The target is a bacterial leucine/isoleucine/valine transporter ATP-binding subunit.

Target sequence: MLKLENVVAGYGRTRILNGVSMNVPSGGLVALLGGNGTGKSTTLKSIVGLVAVQQGQVELNGNAINAVPAEERVAHGLSLVPQGKEVFSAMSVEENLLMGAFHRRRDRKMIAEDLEGIYGRFRRLKERRRVDAGLLSGGERQMLSIGRSLMARPSVLLLDEPSAALAPRVVEEIAEAILNLRSLGLTLLLVEQNVGMALDIADYIYVIRGGRIAYEREVGSGIAMEELQEFYLGAERH

Starting nanobody, numbered sequentially rather than by an antibody scheme: DVQLQASGGGSVQAGGSLRLSCVASQNISSSLPVGWYRQVPGSQRERVALIIFEIILYAGSVEGRFTISRDNAKNSIYLQMNNLKPEDSAVYYCRAVSERQYWGQGTQVTVSS

In silico complex, binder last:
């Protein structure tokens, strides 16, 4: 269970988050929607400790983690798939995957088993395991970034706009891959601008506007795409 | 820049042993990949052995015969090659990765039958 309670955060004197509260239930897939500058990425950065929480708290499984340094939060079960499909370009696909297990590097047998599990879930990565990651397509890099984050054996996986800059067919593949991660018992928080993707795979949605939660609703309770887009577009234009 | 100096190659009869050494010009983080590759003329380089933190991987053709190790105090990477076969003949290159890939200059291994 990941929970934010009245989180205030920002950069120096500039507040970006103005009291964000949200829940991500264990095993759930929750989407945080918003346009640029609304606080989506800052929310994820506050959870992983890259932005200091000035007020409120971030809880993981009932324990406040505000004081946990960012580099130690992966050991608490938090893993971030960052925007930009960042990979270690000079390393092979397999080397990239293994780098994700750094914090648990003494678990040699389990890491080898997890690597084989990743290859079972992401066959394209297995086929290309010897290829330098810099030679991968954008979609392949996104899959690699997800696979590398899974090698940390997270309980909570945070995804920062995984559909960004990808063709619609590739977005569908990424969405299906994210949805299938639920078989691992993961708790998933998806930050996105792509409303359609979020409605396709999320259990629950939040819309952030001006650093505040402006809207929230369970998916499948009759929400209209047009209604949600109006909240989303309104946040962008203000 | 990191410079890698490879040595220890030579000629040996089948069944023999060689130990390759690779010395880095500066400290290489133990959390970053280091390894040995080999290349036969006309072919692409192939991975022989890899160390990434405490994980060690070998090519199937050398498993049980080759051992990769590192000595951080000496900035060195080693490949102990036992029970050598003629098909192990190649130029062997050490590799280290940081912001980019760094390669040694290569050391020739020739195994005669």
């Amino acid at each position: 269970m990941l929970k934010l309670e009245n989180v205030v955060a920002g950069y120096g004197r500039t507040r970006i988050l103005n009291g964000v509260s949200m829940n991500v239930p264990s095993g759930g897939l929750v989407a945080l929607l918003g346009g640029n500058g609304t606080g989506k990425s800052t929310t994820l950065k506050s959870i992983v400790g890259l932005v200091a929480v000035q007020q409120g708290q971030v809880e993981l499984n009932g324990n406040a983690i505000n004081a946990v340094p960012a580099e130690e939060r992966v050991a608490h079960g938090l893993s971030l798939v960052p925007q930009g499909k960042e990979v270690f370009s000079a390393m092979s696909v397999e080397e990239n995957l293994l780098m994700g297990a750094f914090h648990r590097r003494r678990d040699r047998k389990m890491i080898a088993e997890d690597l084989e599990g990743i290859y079972g879930r992401f066959r394209r990565l297995k086929e290309r395991r010897r290829v330098d990651a810099g030679l991968l397509s954008g979609g392949e890099r996104q899959m690699l970034s997800i696979g590398r984050s899974l090698m940390a054996r997270p309980s909570v996986l945070l995804l920062d706009e995984p559909s960004a800059a990808l063709a619609p067919r590739v977005v569908e593949e990424i969405a299906e891959a994210i949805l299938n991660l639920r078989s691992l018992g993961l708790t998933l928080l998806l930050v996105e601008q792509n409303v359609g993707m979020a409605l396709d795979i999320a259990d629950y949605i939040y819309v952030i506007r001006g650093g505040r939660i402006a809207y929230e609703r369970e998916v499948g309770s009759g929400i209209a795409m047009e209604e949600l887009q109006e909240f989303y577009l309104g946040a962008e234009r203000h | 820049d990191v410079q890698l100096q490879a040595s220890g190659g030579g000629s040996v009869q089948a069944g023999g042993s060689l130990r390759l050494s690779c010395v880095a010009s500066q400290n290489i983080s133990s959390s970053l990949p280091v390894g040995w590759y080999r290349q036969v003329p006309g072919s692409q380089r192939e991975r022989v052995a890899l160390i990434i933190f405490e994980i060690i991987l070998y090519a199937g053709s050398v498993e049980g015969r080759f051992t990769i190790s590192r000595d951080n105090a000496k900035n060195s990477i080693y490949l102990q090659m036992n029970n050598l076969k003629p098909e192990d003949s190649a130029v062997y290159y050490c590799r280290a990765v940081s912001e980019r890939q760094y390669w040694g200059q290569g050391t020739q291994v020739t195994v005669s039958s």

All structures and binding effects described here are computed, not measured.

The first design is P33K/I52Y/E54Y/Q101I. In the starting nanobody, Pro33 (CDR1) rests on target Met91 and Glu95, and Ile52 (CDR2) on target Glu95, Leu98 and Met99. Glu54 lies against target Arg105 and makes a backbone hydrogen bond to Arg108, while Gln101 (CDR3) hydrogen-bonds to target Ala90 and Asp132. The predicted effect is strongly negative, and no reliable binding pose emerges. Larger residues at 33 and 52 may crowd the interface, and isoleucine cannot make glutamine's side-chain hydrogen bonds, but these causes can't be separated.

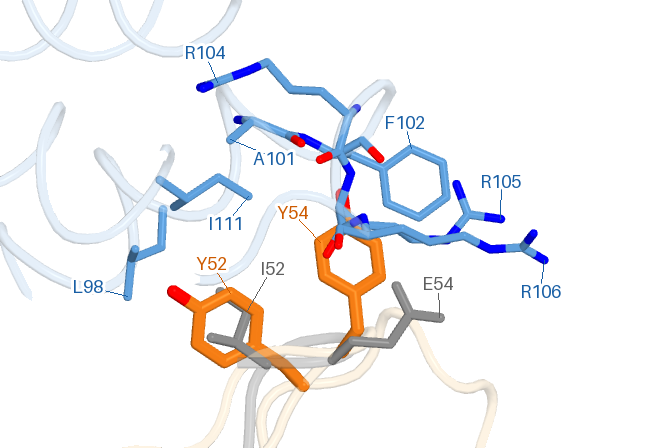
E54Y and I52Y laid onto the starting pose near target Leu98, Phe102 and Arg105, with old side chains gray, new ones orange and target residues blue. Only one of the repeated predictions is pictured each time, with dashes for its possible hydrogen bonds; only those that persist from model to model count as bonds in the text.

Next comes I55T, again on the starting nanobody. Ile55, in CDR2, sits against Ile111 on a target helix. Here the predicted effect is negative. Thr55 only grazes target Leu98 and Ile111, so the likely problem is that a smaller, more polar side chain covers this hydrophobic patch poorly.

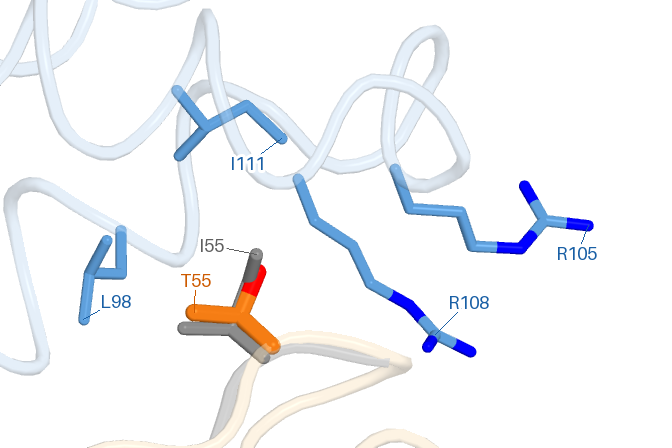
I55T beside target Leu98, Arg108 and Ile111.

S31Y/P33Y/L50W/L57F puts four aromatics into CDR1 and CDR2. Ser31 touches target Phe102, Pro33 meets Met91 and Glu95, Leu50 leans on Glu95, and Leu57 brushes Glu94 and Leu98. The design has a strongly negative predicted effect, and the complex can't be modelled with confidence. Aromatics can bury plenty of surface when there is room for them, but these may be too bulky against the target's helix.

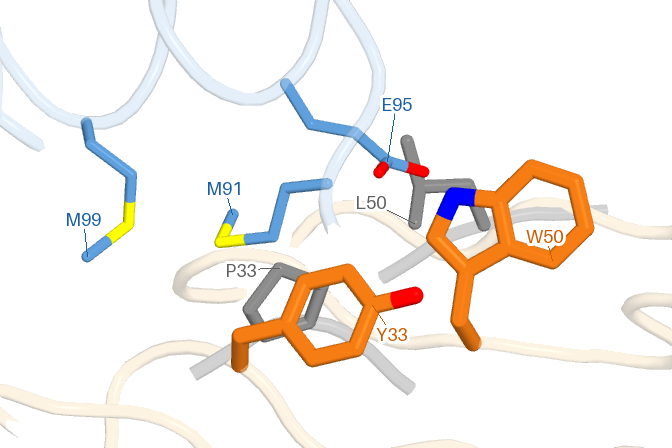
P33Y and L50W with target Met91, Glu95 and Met99.

F53Y adds a single hydroxyl to CDR2. The original Phe53 nestles among target Leu98, Met99, Phe102 and Arg105. The predicted effect is positive, making this the best design so far. Tyr53 keeps all four contacts and adds a hydrogen bond to the backbone of target Leu98, although binder Leu50 loosens its contact with Glu95. Tyrosine probably suits this spot because it preserves the ring's packing while reaching a polar backbone group.

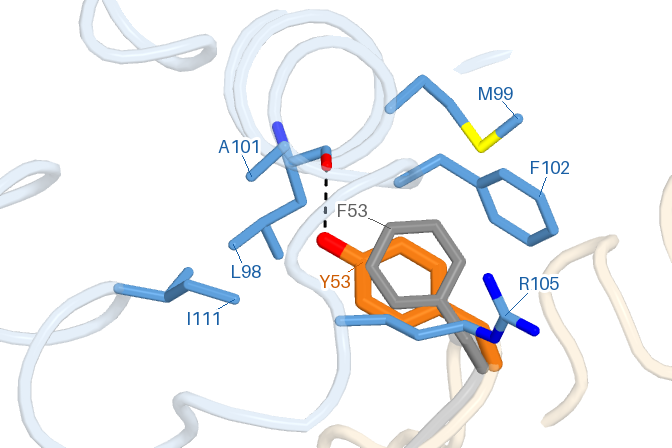
F53Y among target Leu98, Met99, Phe102 and Arg105.

With Tyr53 carried forward, the next design is I52T/Y53L/I55L/V97F. Ile52 and Tyr53 together cover target Leu98 and Met99, Ile55 now contacts Arg108 as well as Ile111, and Val97 in CDR3 sits on the target's loop residues Ala90 and Met91. The predicted effect is strongly negative, with no dependable pose. Losing both the ring at 53 and hydrophobic surface at 52 could be enough, though phenylalanine may also be too large at 97.

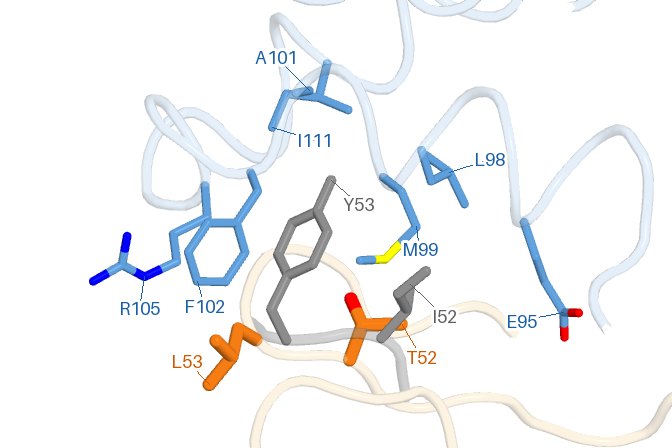
Y53L and I52T laid onto the earlier pose, near target Glu95, Leu98, Met99 and Phe102.

S31N/L32Y/Y53K/R95N reaches into all three CDRs. Ser31 contacts target Phe102, Leu32 skims Met91 and Met99, and Tyr53 hydrogen-bonds to the Leu98 backbone. The binder's Arg95 forms a salt bridge with the target's Glu95. Against the best design so far, the predicted effect is strongly negative, and the nanobody's placement becomes uncertain. Asparagine can't sustain a salt bridge, and lysine at 53 would bring a positive charge near target Arg105. Either might contribute.

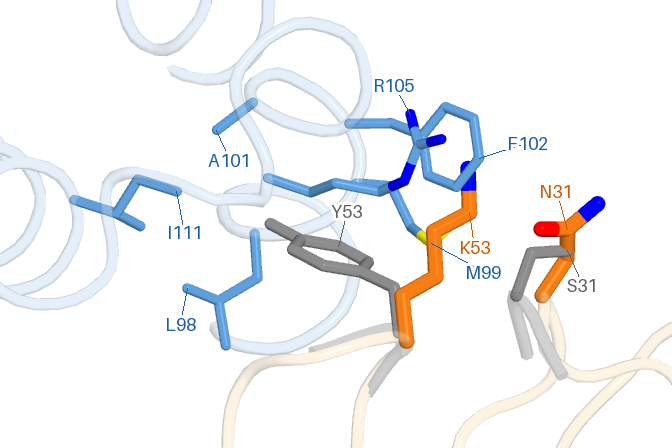
Y53K and S31N laid onto the earlier pose, near target Leu98, Phe102 and Arg105.

In L32R/Y53I/I55A/R95H, the residues replaced are Leu32, at the edge of target Met91 and Met99, Tyr53 and Ile55, which span the surface from target Leu98 to Ile111, and Arg95, the partner of target Glu95. A strongly negative effect is predicted, without a trustworthy pose. My reading is that the smaller residues strip away CDR2 packing, while histidine, short and mostly uncharged, is a weak substitute for arginine.

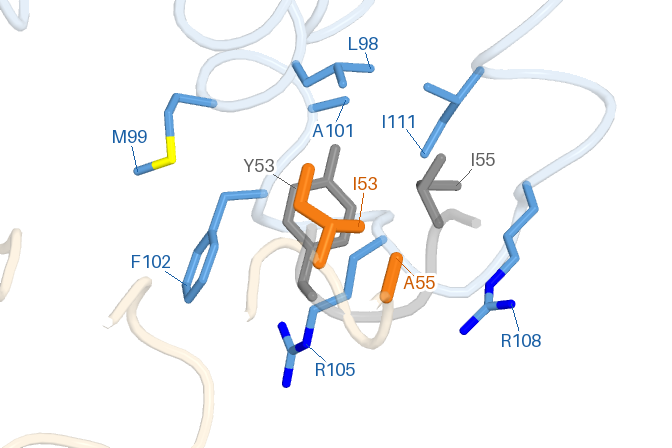
Y53I and I55A facing target Leu98, Phe102, Arg108 and Ile111.

R100E reverses a charge in CDR3, where Arg100 makes only glancing contact with target Ala90. The predicted effect is negative. Glu100 touches Ala90 just as lightly, so the contacts don't explain the difference, and Arg100 stays for now.

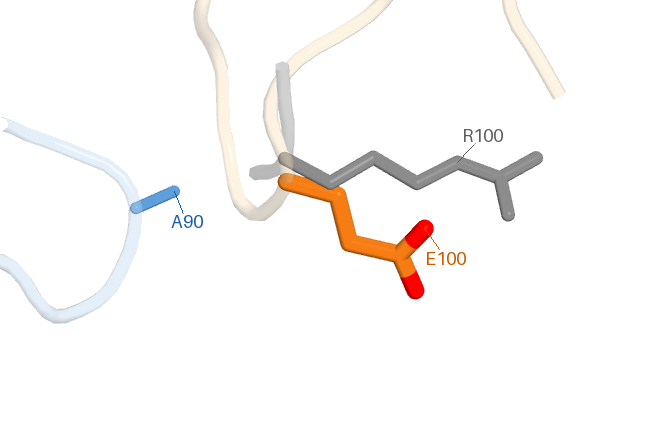
R100E next to target Ala90.

L32F/P33D/I55P/R95K also starts from the F53Y design. Leu32 and Pro33 lie by target Met91, with Pro33 also on Glu95. Ile55 contacts target Arg108 and Ile111, and Arg95 pairs with target Glu95. The predicted effect comes out strongly negative, and no convincing complex forms in the model. Aspartate at 33 would face a like charge on target Glu95, and proline could distort CDR2. Lysine keeps the charge at 95 but may not reproduce arginine's geometry.

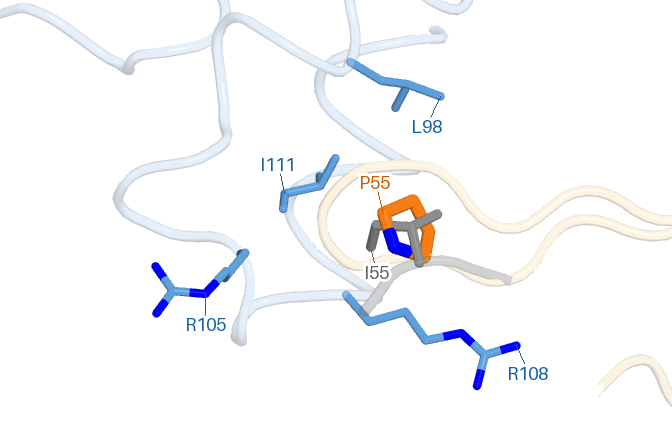
I55P laid onto the earlier pose, beside target Leu98, Arg108 and Ile111.

I55L/S98A/E99H/R100E combines one CDR2 mutation with three in CDR3. Ile55 rests on target Arg108 and Ile111, Ser98 has no consistent target contact, and Glu99 and Arg100 just brush Ala90. The predicted effect is positive, and all four mutations go into the best design so far.

Leu55 now packs against target Leu98 and Arg108. The three CDR3 positions remain peripheral, and binder Val97 and Gln101 stop packing on Ala90. Leucine's different branching may fit the helical surface better, but no design tests I55L alone. Since R100E was unfavorable by itself, it may be a passenger here, or it may be offset by the loss of the neighboring negative charge at 99.

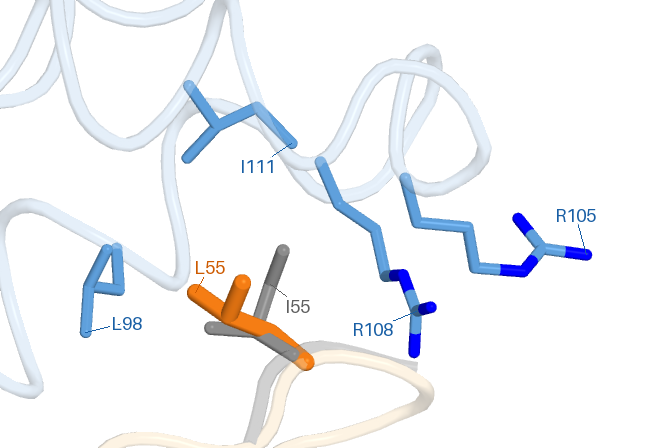
I55L with target Leu98, Arg108 and Ile111.

On this new background, P33T changes only the CDR1 proline that sits on target Met91 and Glu95. Its predicted effect is strongly negative, leaving no credible pose. Threonine is similar in size, so bulk is an unlikely explanation. Proline probably supplies both a compact nonpolar surface and a backbone constraint that holds the loop in shape. That would also fit the earlier designs carrying lysine, tyrosine or aspartate here.

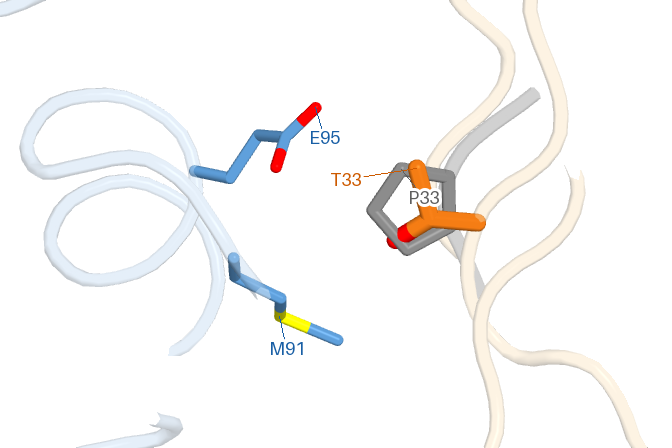
P33T against target Met91 and Glu95.

Next is L32V/Y53M/L55F/R95K. Leu32 lightly touches target Met91, Tyr53 packs and hydrogen-bonds at Leu98, and Leu55 lies on Leu98 and Arg108. Binder Arg95 engages both target Glu95 and the backbone of Ala90. For this set the predicted effect is strongly negative, and the pose is unresolved. Methionine lacks tyrosine's ring and hydroxyl, and lysine may struggle to serve two partners as arginine's broad guanidinium group does. Neither change is isolated.

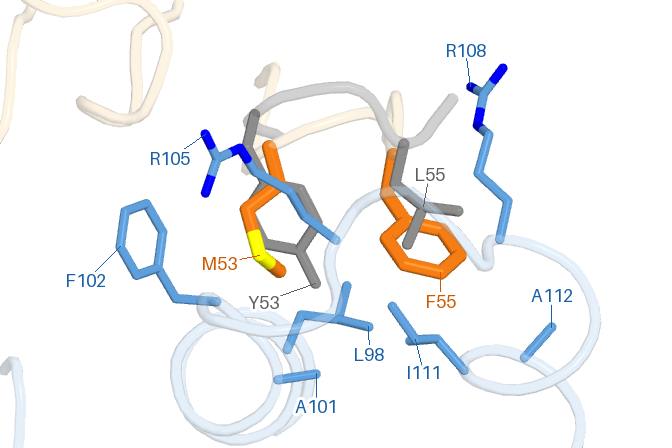
Y53M and L55F near target Leu98, Phe102, Arg108 and Ile111.

P33A/I52V/L57V/E100N makes four side chains smaller. Pro33 and Ile52 between them cover target Met91, Glu95, Leu98 and Met99. Leu57 only skirts target Glu94 and Leu98, as Glu100 does Ala90. The prediction is a strongly negative effect, with no well-defined binding mode. Given the P33T result, losing the proline is the leading suspect, although valine could also leave a gap at 52.

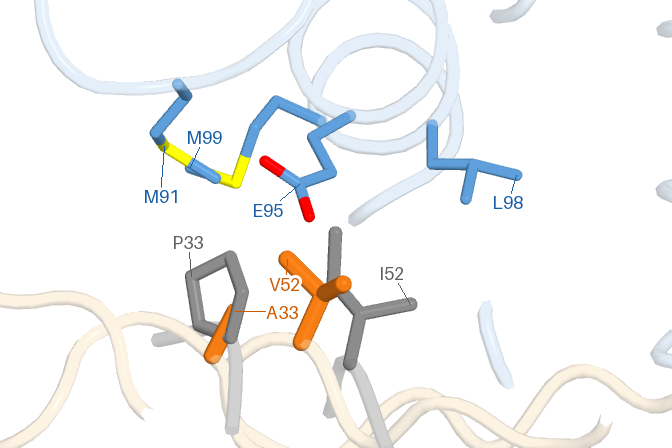
I52V and P33A with target Met91, Glu95, Leu98 and Met99.

V97A trims two methyl groups from a CDR3 residue that, in the best design so far, packs on target Met91. The predicted effect is strongly negative, and the model no longer places the nanobody reliably. Alanine is presumably too short to cover the methionine, and it may also support CDR3 less well. A residue with just one target partner can still matter a great deal.

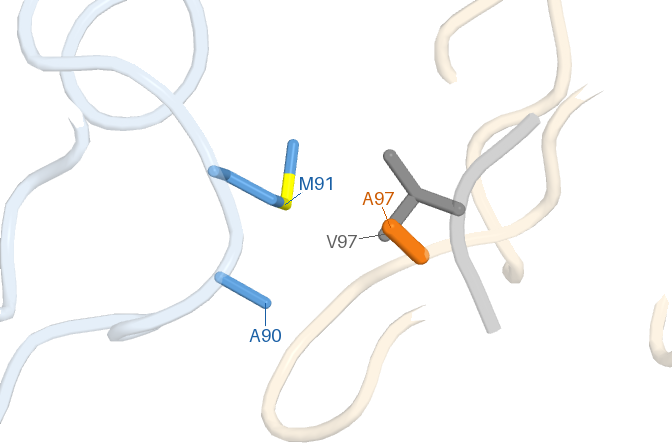
V97A beside target Ala90 and Met91.

P33V/L50A/E54G/L55F changes CDR1 and CDR2 together. Pro33 contacts target Met91 and Glu95, Leu50 is in slight contact with Glu95 and Leu98, Glu54 lies along Arg105, and Leu55 meets Leu98 and Arg108. The effect is predicted to be strongly negative, with no believable pose. Replacing Pro33 may suffice, and glycine also removes an acidic side chain from a basic part of the target while making CDR2 more flexible.

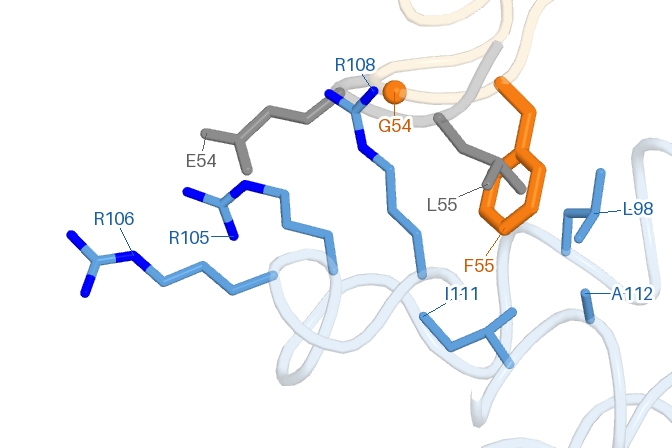
L55F and E54G near target Leu98, Arg105 and Arg108.

S31I alters a CDR1 serine that now makes only faint contact with target Met99 and Phe102. The predicted effect is positive, so the mutation is kept. Ile31 packs against Phe102, and its neighbor, binder Leu32, settles onto target Met91. A larger nonpolar side chain likely covers the phenyl ring better than serine does, and it may help seat the rest of the loop.

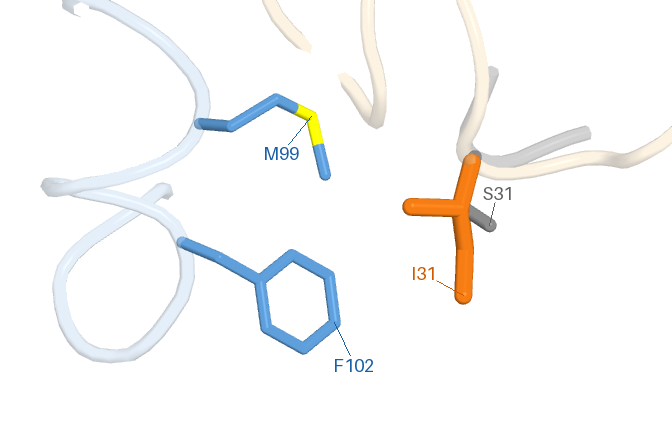
S31I with target Met99 and Phe102.

That makes S31I/F53Y/I55L/S98A/E99H/R100E the best design overall. Its interface is modelled with confidence, and the predicted effect relative to the starting nanobody is strongly positive.

Final sequence: DVQLQASGGGSVQAGGSLRLSCVASQNISSILPVGWYRQVPGSQRERVALIIYELILYAGSVEGRFTISRDNAKNSIYLQMNNLKPEDSAVYYCRAVAHEQYWGQGTQVTVSS

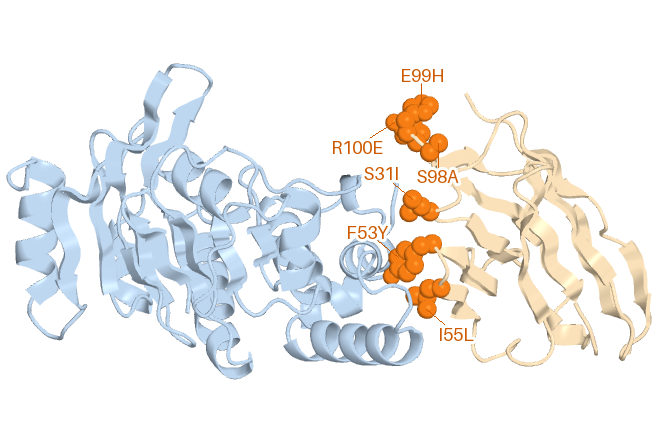
The whole final complex, with the target pale blue, the binder pale orange and side chains that differ from the start as orange spheres.

The predictions favor a binder that closely covers the target's hydrophobic Met91, Leu98, Met99 and Phe102. On the nanobody, that means Pro33 and Val97 against Met91, an aliphatic residue such as isoleucine at 31 against Phe102, and tyrosine at 53 for ring packing plus a hydrogen bond to the Leu98 backbone. Single mutations support each of these choices. Ile52 over Leu98 and Met99 also appears important, and position 55 seems to suit leucine or isoleucine, though Ile52 and Leu55 were only tested in combinations.

Around that core, the modelled interface has binder Arg95 pairing with target Glu95 and the Ala90 backbone, Gln101 hydrogen-bonding to target Asp132, and framework Arg47 pairing with target Glu94. Arg47 also lies near the like-charged target Arg130 and was never varied.

The predictions argue against replacing Pro33, shrinking Val97 to alanine, putting a small polar residue at 55, or introducing R100E by itself. Every design that lost the ring at 53 or the arginine at 95 also fared much worse, so both are worth keeping, even though other mutations always came with those changes.